Scientist: The target is desulfoferrodoxin: MKFYICNHCGNIIAYVKSSGVPVVCCGEKMQELVPNTTDAAVEKHVPVIQIDGAKVTVTVGSAEHPMIPEHYIQWIALATRQGNQRKELEAGQKPQAEFMLCEGDEVEAAYAYCNLHGLWKAEP

The starting nanobody, numbered sequentially like the target, is: QVQLVESGGGLVQAGGSLRLSCAVSGRTDSIYLVGWFRQAPGKEREFVATIVWSDGDTLYADSVKGRFTISRDTAKNMVFLQMNSLKIEDTALYYCAVLTPGSGFVGSNPHQYDYWGQGTQVTVSS

This is the structural model for those sequences.
């Protein structure tokens, strides 16, 4: 699963379907958010995935990330074999999201976006 | 509504150090980030470092990581940039800037910062 950002306005997209044609935002191609590339505390940013039957809990991270307006986890995404889910968070919330899997589905990756330190990814 | 005054620039030999200061005044109760940016002649303004005003967490450009340190003093409304192991390539006009509340932001993107100082010149000689 790939995400792209406009470095001017901060718009973030993921393709439902990609044709291979780049998206232009604010006069420039949107840039791919490459996960786990920002030099910041790994223990606060890499998602922790807990699978309990059909319930998947994603917490950011093994040490709890700040959740203040100027520095927080804005959303968590779960990529699975059958699809993906995304949950938005607000400042003041716990940096955590819960997901339910359909029968026969499997987790492939979890993603978290920090408004200061960018995109972070973990695999089960 | 926010005013920024940089100081501490000057001429320094390669390998030397300088400390830049940024005094922040006016309406300071809504500051999210204070950052340092630099611009060399003929080049675009480039991100150096930023600090979260409330919790002190930082972000650095790869080119300055390990050499520069951003810090802040919230009681005095000051932000500092300690520049060590200076290189000729660090020669630029250095600006401090303030990012205030808004929907979505990219802390390394100069277009996201609302208020800017006049800049202080840093010149690194061989």
């Amino acid at each position: 699963m790939k995400f792209y950002i406009c470095n001017h306005c901060g718009n973030i997209i993921a393709y439902v379907k990609s044709s291979g044609v780049p998206v232009v935002c604010c006069g420039e191609k949107m840039q791919e958010l490459v996960p786990n590339t920002t030099d910041a505390a790994v223990e606060k940013h890499v998602p922790v995935i807990q699978i309990d039957g059909a319930k998947v809990t994603v917490t950011v991270g093994s040490a709890e990330h700040p959740m203040i307006p100027e520095h927080y986890i804005q959303w968590i995404a779960l990529a699975t074999r059958q699809g993906n889910q995304r949950k938005e968070l607000e400042a003041g919330q716990k940096p955590q999201a819960e997901f339910m899997l359909c029968e026969g589905d499997e987790v492939e990756a979890a993603y978290a976006y920090c408004n200061l330190h960018g995109l972070w990814k973990a695999e089960p | 509504q926010v005013q920024l005054v940089e100081s501490g620039g000057g001429l320094v030999q390669a390998g030397g150090s300088l400390r830049l200061s940024c005094a922040v005044s006016g309406r300071t109760d809504s500051i999210y980030l204070v950052g340092w940016f630099r611009q060399a002649p003929g080049k675009e303004r480039e991100f150096v470092a930023t600090i979260v005003w409330s919790d002190g967490d930082t972000l650095y450009a790869d080119s300055v990581k390990g050499r520069f340190t951003i810090s802040r003093d919230t009681a005095k409304n000051m932000v500092f940039l300690q520049m060590n192991s200076l290189k000729i390539e660090d020669t630029a006009l250095y600006y401090c800037a303030v990012l205030t509340p808004g929907s979505g932001f990219v802390g390394s993107n100069p277009h996201q910062y609302d208020y800017w100082g006049q800049g202080t010149q840093v010149t690194v000689s061989s």

Colleague: All structures and binding effects here are computed, not measured, and may be mistaken.

Scientist: In the first trial, is the L99I/N109I variant a tighter or a looser binder than the starting nanobody?

Colleague: Tighter, by prediction, so it becomes the parent sequence. In the binder's CDR3, Asn109 lies against target Asn7 and His8 and hydrogen-bonds to the Asn7 backbone. Ile109 gives up that bond and rests on target Asn7, Cys9 and Gly10, suggesting that this patch suits a nonpolar side chain. Binder Phe105 also gains a backbone hydrogen bond with target Gln74, among other shifts. Binder position 99 makes no lasting contact before or after, though it could contribute indirectly.

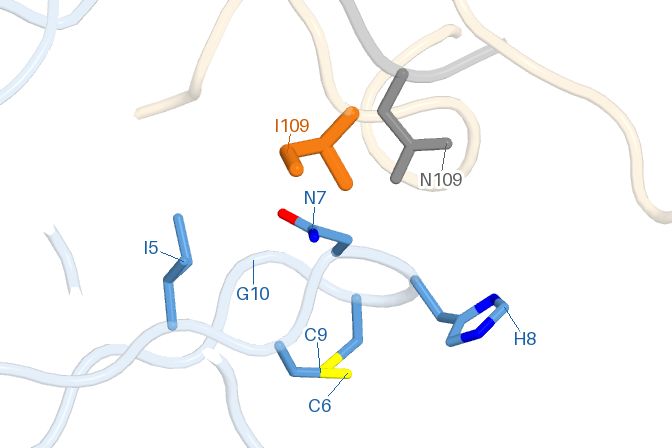
N109I beside target Asn7, His8, Cys9 and Gly10, with the old side chain gray, the new one orange and target residues blue. Here and below, any dashes link polar atoms that lie close in one sampled model; a bond that most other predictions lack is treated as absent in the text.

Scientist: True or false: relative to the parent sequence, Y32K/L59S would favor binding.

Colleague: False; it is predicted to disfavor binding. In CDR1, binder Tyr32 covers target Pro69 and Glu70, whereas lysine reaches only Glu70. In CDR2, Ser59 keeps leucine's contact with target Leu116 and adds a hydrogen bond to its backbone. New polar contacts apparently fail to repay the lost nonpolar surface.

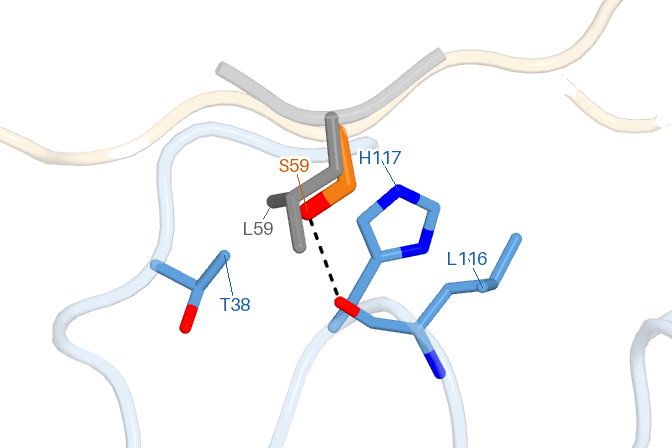
L59S beside target Thr38, Leu116 and His117.

Scientist: Is Y32T/F105Y a gain or a loss for binding, in your view?

Colleague: A large predicted loss. Threonine removes the binder's ring against target Pro69 and Glu70, while tyrosine adds a hydroxyl to binder Phe105, another neighbor of Glu70. The variant cannot be placed reliably on the target, so its new contacts are unknown.

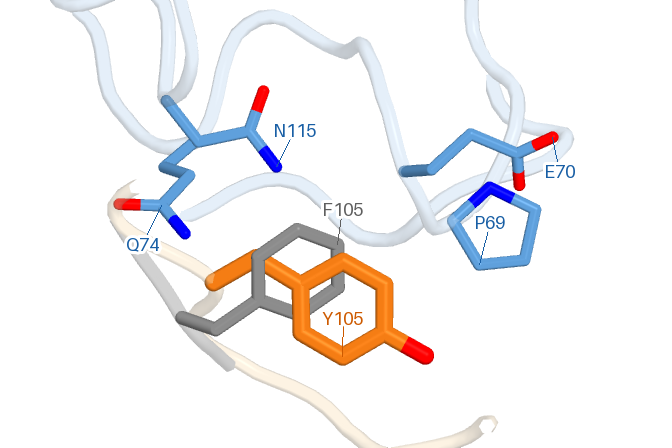
F105Y beside target Pro69, Glu70, Gln74 and Asn115.

Scientist: Is L59A/I109P worse at binding than the parent sequence?

Colleague: Yes, far worse as modelled, with no dependable bound structure. Alanine shortens the binder side chain that meets target Leu116. Proline replaces the isoleucine against target Asn7, Cys9 and Gly10, and its constrained backbone might distort CDR3.

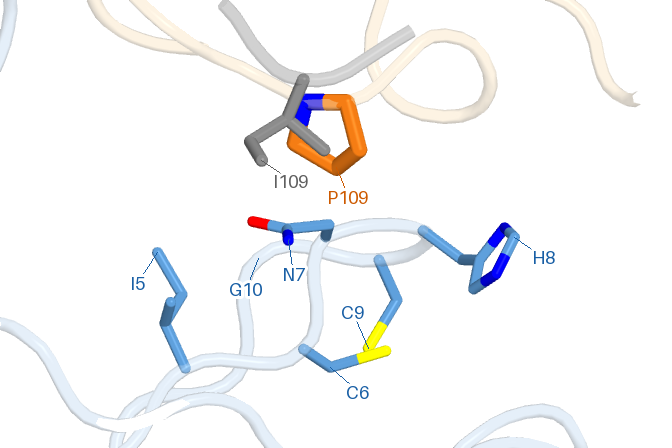
I109P laid onto the parent's pose, near target Asn7, Cys9 and Gly10.

Scientist: How does G104Q/I109P change affinity?

Colleague: It is expected to lower it sharply. Binder Gly104 only grazes target Tyr72 and Gln74, but glycine may allow a bend that glutamine resists. The new contacts are uncertain. Proline at binder position 109 is now common to two large losses, which casts suspicion on it without isolating it.

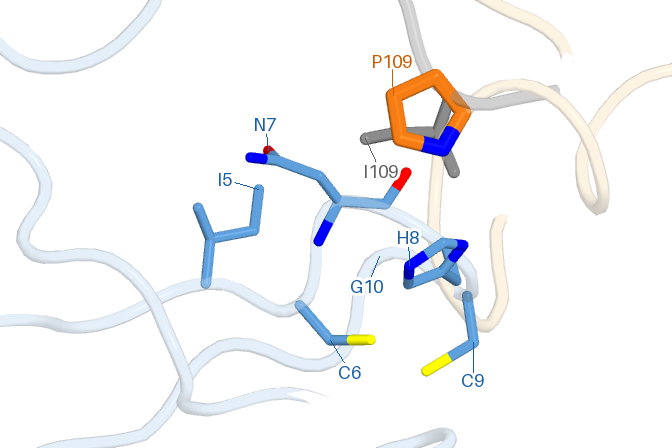
I109P overlaid on the parent's pose, with target residues Ile5 through Gly10.

Scientist: Does Y32K/I109Y make a tighter or a looser binder?

Colleague: Looser, the prediction says. The binder loses its ring at target Pro69 and acquires one where isoleucine meets target Asn7, Cys9 and Gly10. Either change could spoil the fit, but the bound arrangement is too uncertain to tell.

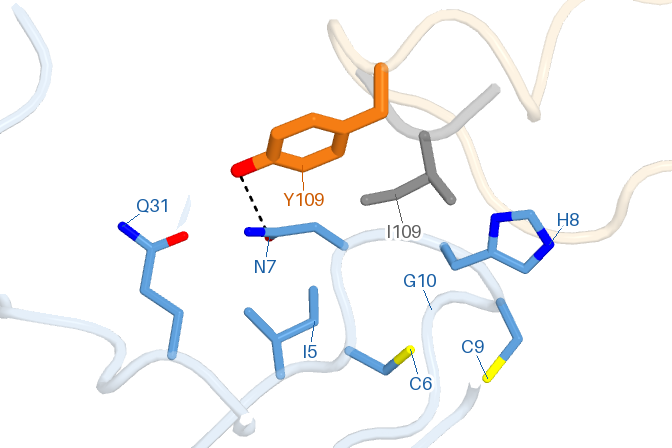
I109Y beside target Asn7, Cys9, Gly10 and Gln31.

Scientist: True or false: L33R/L59I would favor binding.

Colleague: False; computed binding is much weaker. Binder Leu33 touches target Glu70, so arginine might seem a natural charge partner, but no trustworthy structure supports that pairing. Isoleucine at binder position 59 branches closer to the backbone than leucine and may fit target Leu116 less well.

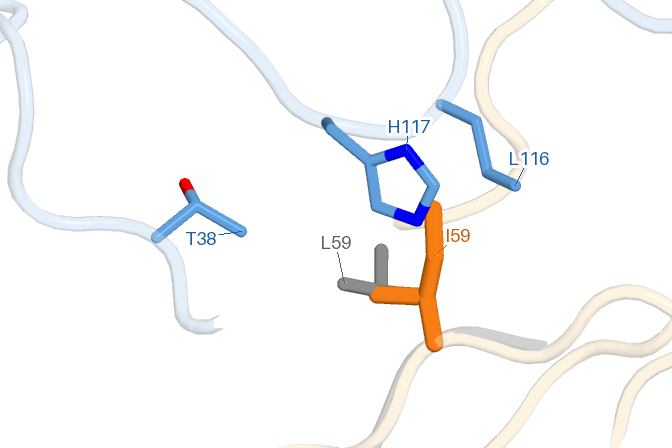
L59I laid onto the parent's pose, near target Thr38, Leu116 and His117.

Scientist: Would you call L33V/I109V a gain or a loss?

Colleague: Seemingly a loss, going by the prediction. Each mutation trims a carbon from the binder, one facing target Glu70 and the other facing target Asn7, Cys9 and Gly10. The valines may fall short of those surfaces, although their placement is unresolved.

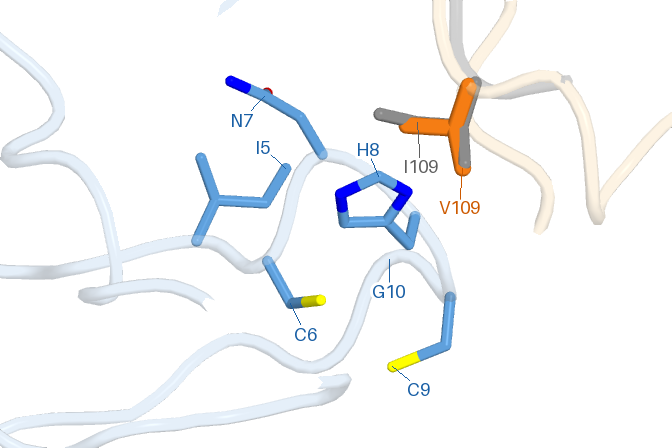
I109V beside target Asn7, His8, Cys9 and Gly10.

Scientist: Is V106I/H111R worse at binding than the parent sequence?

Colleague: No, it is predicted to be better, and both CDR3 mutations carry forward. Binder Val106 leans on target Tyr113; isoleucine keeps that contact and also reaches target Gly10, plausibly filling spare room with its extra carbon. At binder position 111, histidine contacts target Cys9, while arginine lies against His8. Either mutation could supply the benefit.

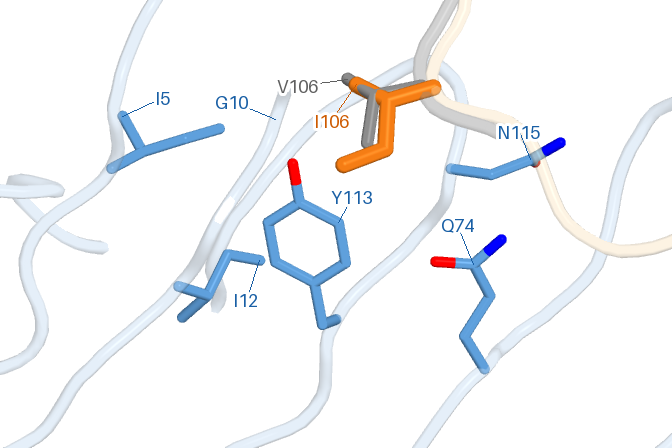
V106I beside target Gly10, Ile12 and Tyr113.

Scientist: What does G104Q/I109Y do to the affinity of this new parent sequence?

Colleague: It lowers the predicted affinity. Binder Gln104, like the glycine, only brushes the target. Binder Ile109 spans target Asn7 through Gly10 in this parent, but tyrosine contacts only Asn7, albeit with a hydrogen bond. Although binder Arg111 gains a hydrogen bond to target His8, Ile106 leaves target Tyr113, and binder Phe105 and Gly107 lose their backbone bonds with target Gln74 and Asn115. The added bulk may unseat CDR3.

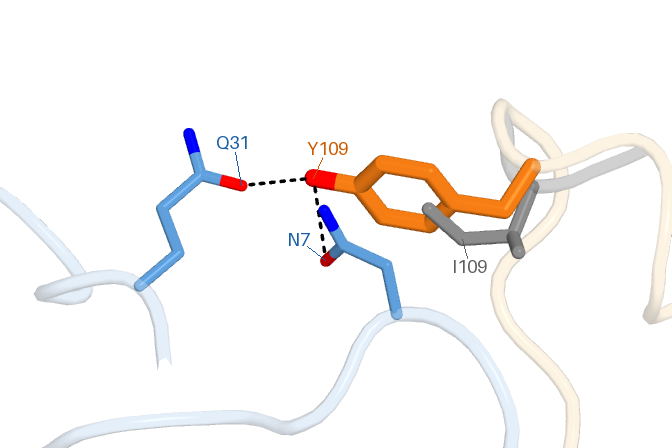
I109Y near target Asn7 and Gln31, with the parent binder laid onto the new pose.

Scientist: Is Y32N/I109F tighter or looser than the parent sequence?

Colleague: Much looser, as computed, and without a credible binding position. Asparagine offers less surface than binder Tyr32 to target Pro69 and Glu70. Phenylalanine keeps binder position 109 nonpolar, but its broad ring may suit the stretch around target Asn7 poorly.

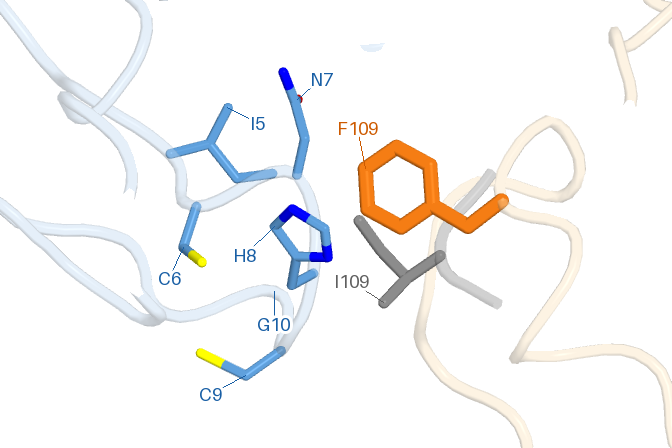
I109F beside target Asn7, His8, Cys9 and Gly10.

Scientist: True or false: Y32T/I109V would help binding.

Colleague: False; it is expected to hurt considerably. Both binder side chains shrink, perhaps weakening the packing at target Pro69 and around target Asn7 at once, though no reliable structure shows this. Every replacement of binder Tyr32 so far accompanies a loss, always alongside a second mutation.

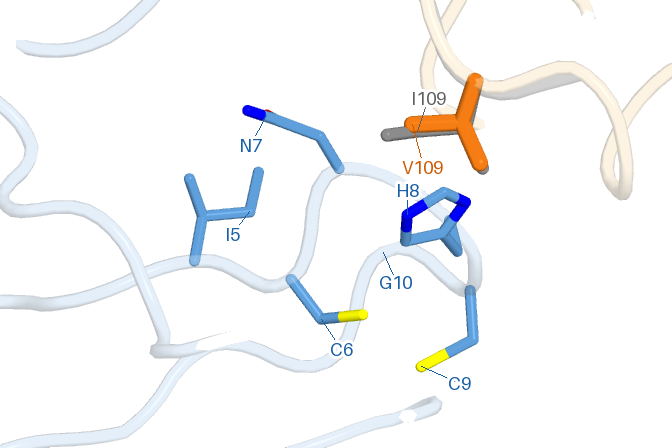
I109V with target residues Ile5 through Gly10.

Scientist: Is L59K/R111Y a gain or a loss for binding?

Colleague: A modelled loss. Binder Lys59 still meets target Leu116, but brings a charge to a nonpolar partner. Binder Arg111 lies against target His8, whereas tyrosine merely skims His8 and Cys9. Both changes could cost something.

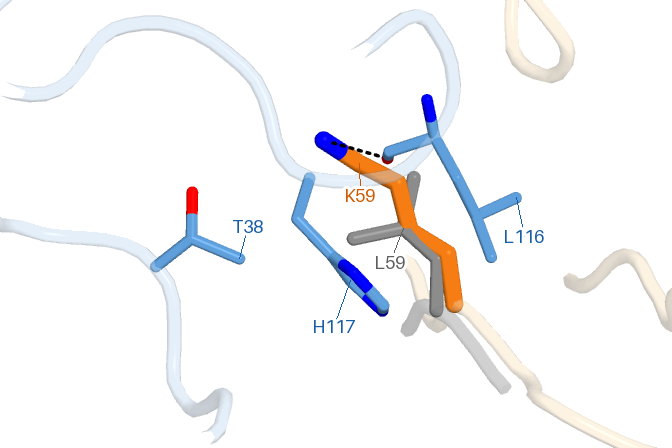
L59K beside target Thr38, Leu116 and His117.

Scientist: Does G107D/R111P bind worse than the parent sequence?

Colleague: Yes, far worse by prediction. Binder Gly107 forms a backbone-to-backbone hydrogen bond with target Asn115, a close approach that aspartate might obstruct. Proline removes the arginine that meets target His8 and restricts the loop. These are inferences, since the variant's own contacts cannot be established.

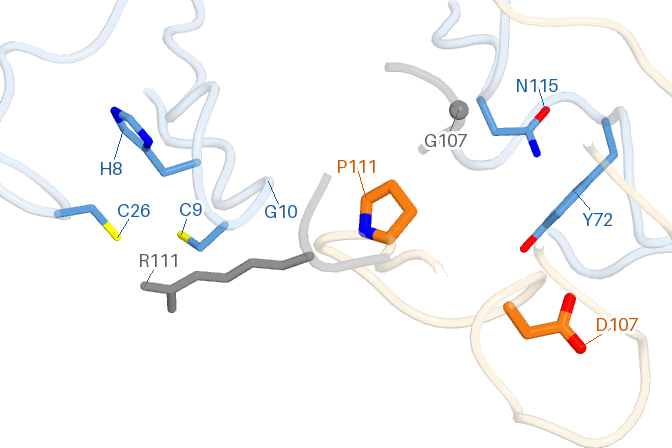
G107D/R111P laid onto the parent's pose, near target His8, Cys9 and Asn115.

Scientist: How does D55E/Q112F change affinity?

Colleague: It raises the computed affinity, making this the parent sequence. In CDR2, binder Asp55 hydrogen-bonds to target His71. Glutamate keeps that bond and also touches target Ile68, presumably thanks to its extra methylene. Binder position 112 makes only glancing contact as either glutamine or phenylalanine. Binder Ile109 loses contact with target Cys9 and Gly10, so the contacts explain the gain only partly.

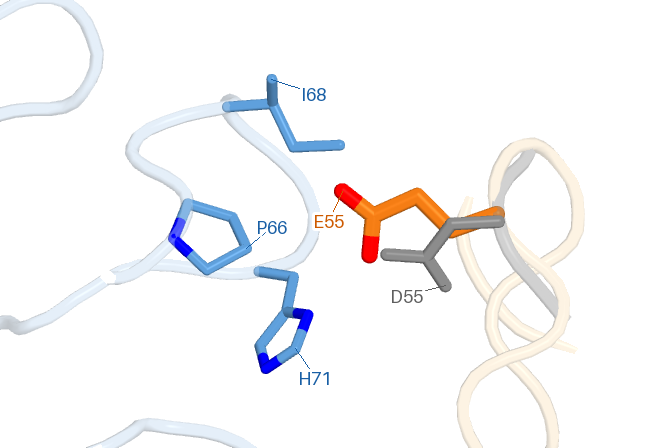
D55E beside target Pro66, Ile68 and His71.

Scientist: Is E55D/I106V a tighter or a looser binder?

Colleague: Looser, as predicted here, so the parent sequence stands. Binder Asp55 keeps the bond to target His71 but loses Ile68. Binder Ile106 sits against target Gly10 and Tyr113, while valine makes only faint contact with Ile5, Tyr113 and Asn115. That supports the value of extra reach without separating the two positions.

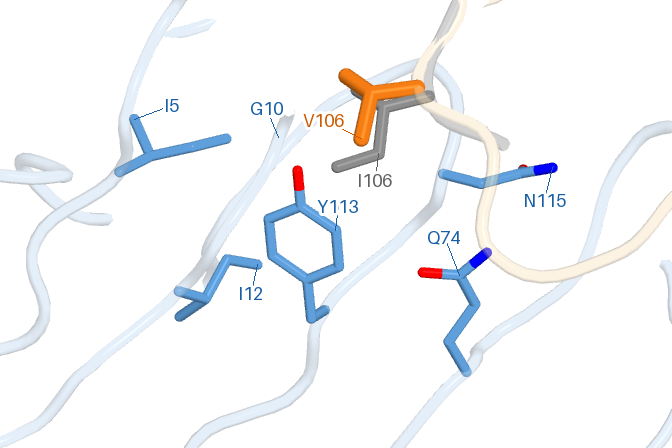
I106V beside target Ile5, Gly10, Tyr113 and Asn115.

Scientist: Which design is best overall?

Colleague: The one carrying D55E/L99I/V106I/N109I/H111R/Q112F. It has a confidently modelled interface and is predicted to bind far better than the start: QVQLVESGGGLVQAGGSLRLSCAVSGRTDSIYLVGWFRQAPGKEREFVATIVWSEGDTLYADSVKGRFTISRDTAKNMVFLQMNSLKIEDTALYYCAVITPGSGFIGSIPRFYDYWGQGTQVTVSS

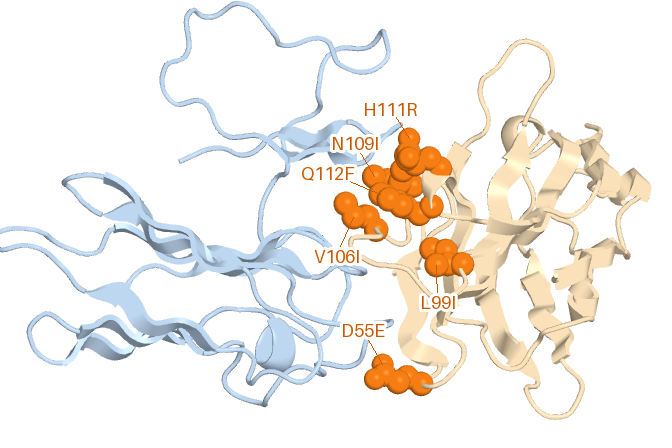
The final complex, with the target pale blue, the binder pale orange and side chains that differ from the start as orange spheres.

Scientist: What does this target want from a binder?

Colleague: The predictions favor closely fitted packing supported by hydrogen bonds. Along target Ile68 to His71, that means binder Tyr32's ring against Pro69 and Glu70, with nonpolar Leu33, Val52 and Phe105 also against Glu70. Binder Ser54 hydrogen-bonds to target Glu70, and acidic Glu55 and Asp57 to target His71.

On target Tyr113 to His117, they favor aliphatic binder residues, Ile106 at Tyr113 and Leu59 at Leu116, with backbone bonds linking binder Gly107 to Asn115 and binder Thr58 to His117. At target Asn7 to Cys9, they favor the binder's medium-sized, nonpolar Ile109 and long, flexible Arg111.

In the binder, they argue against removing the ring at 32, replacing the leucines at 33 and 59 or the glycines at 104 and 107, shortening 55 and 106, putting valine or an aromatic ring at 109, and putting proline at 109 or 111. Every trial pairs two mutations, so each single-position preference remains an inference.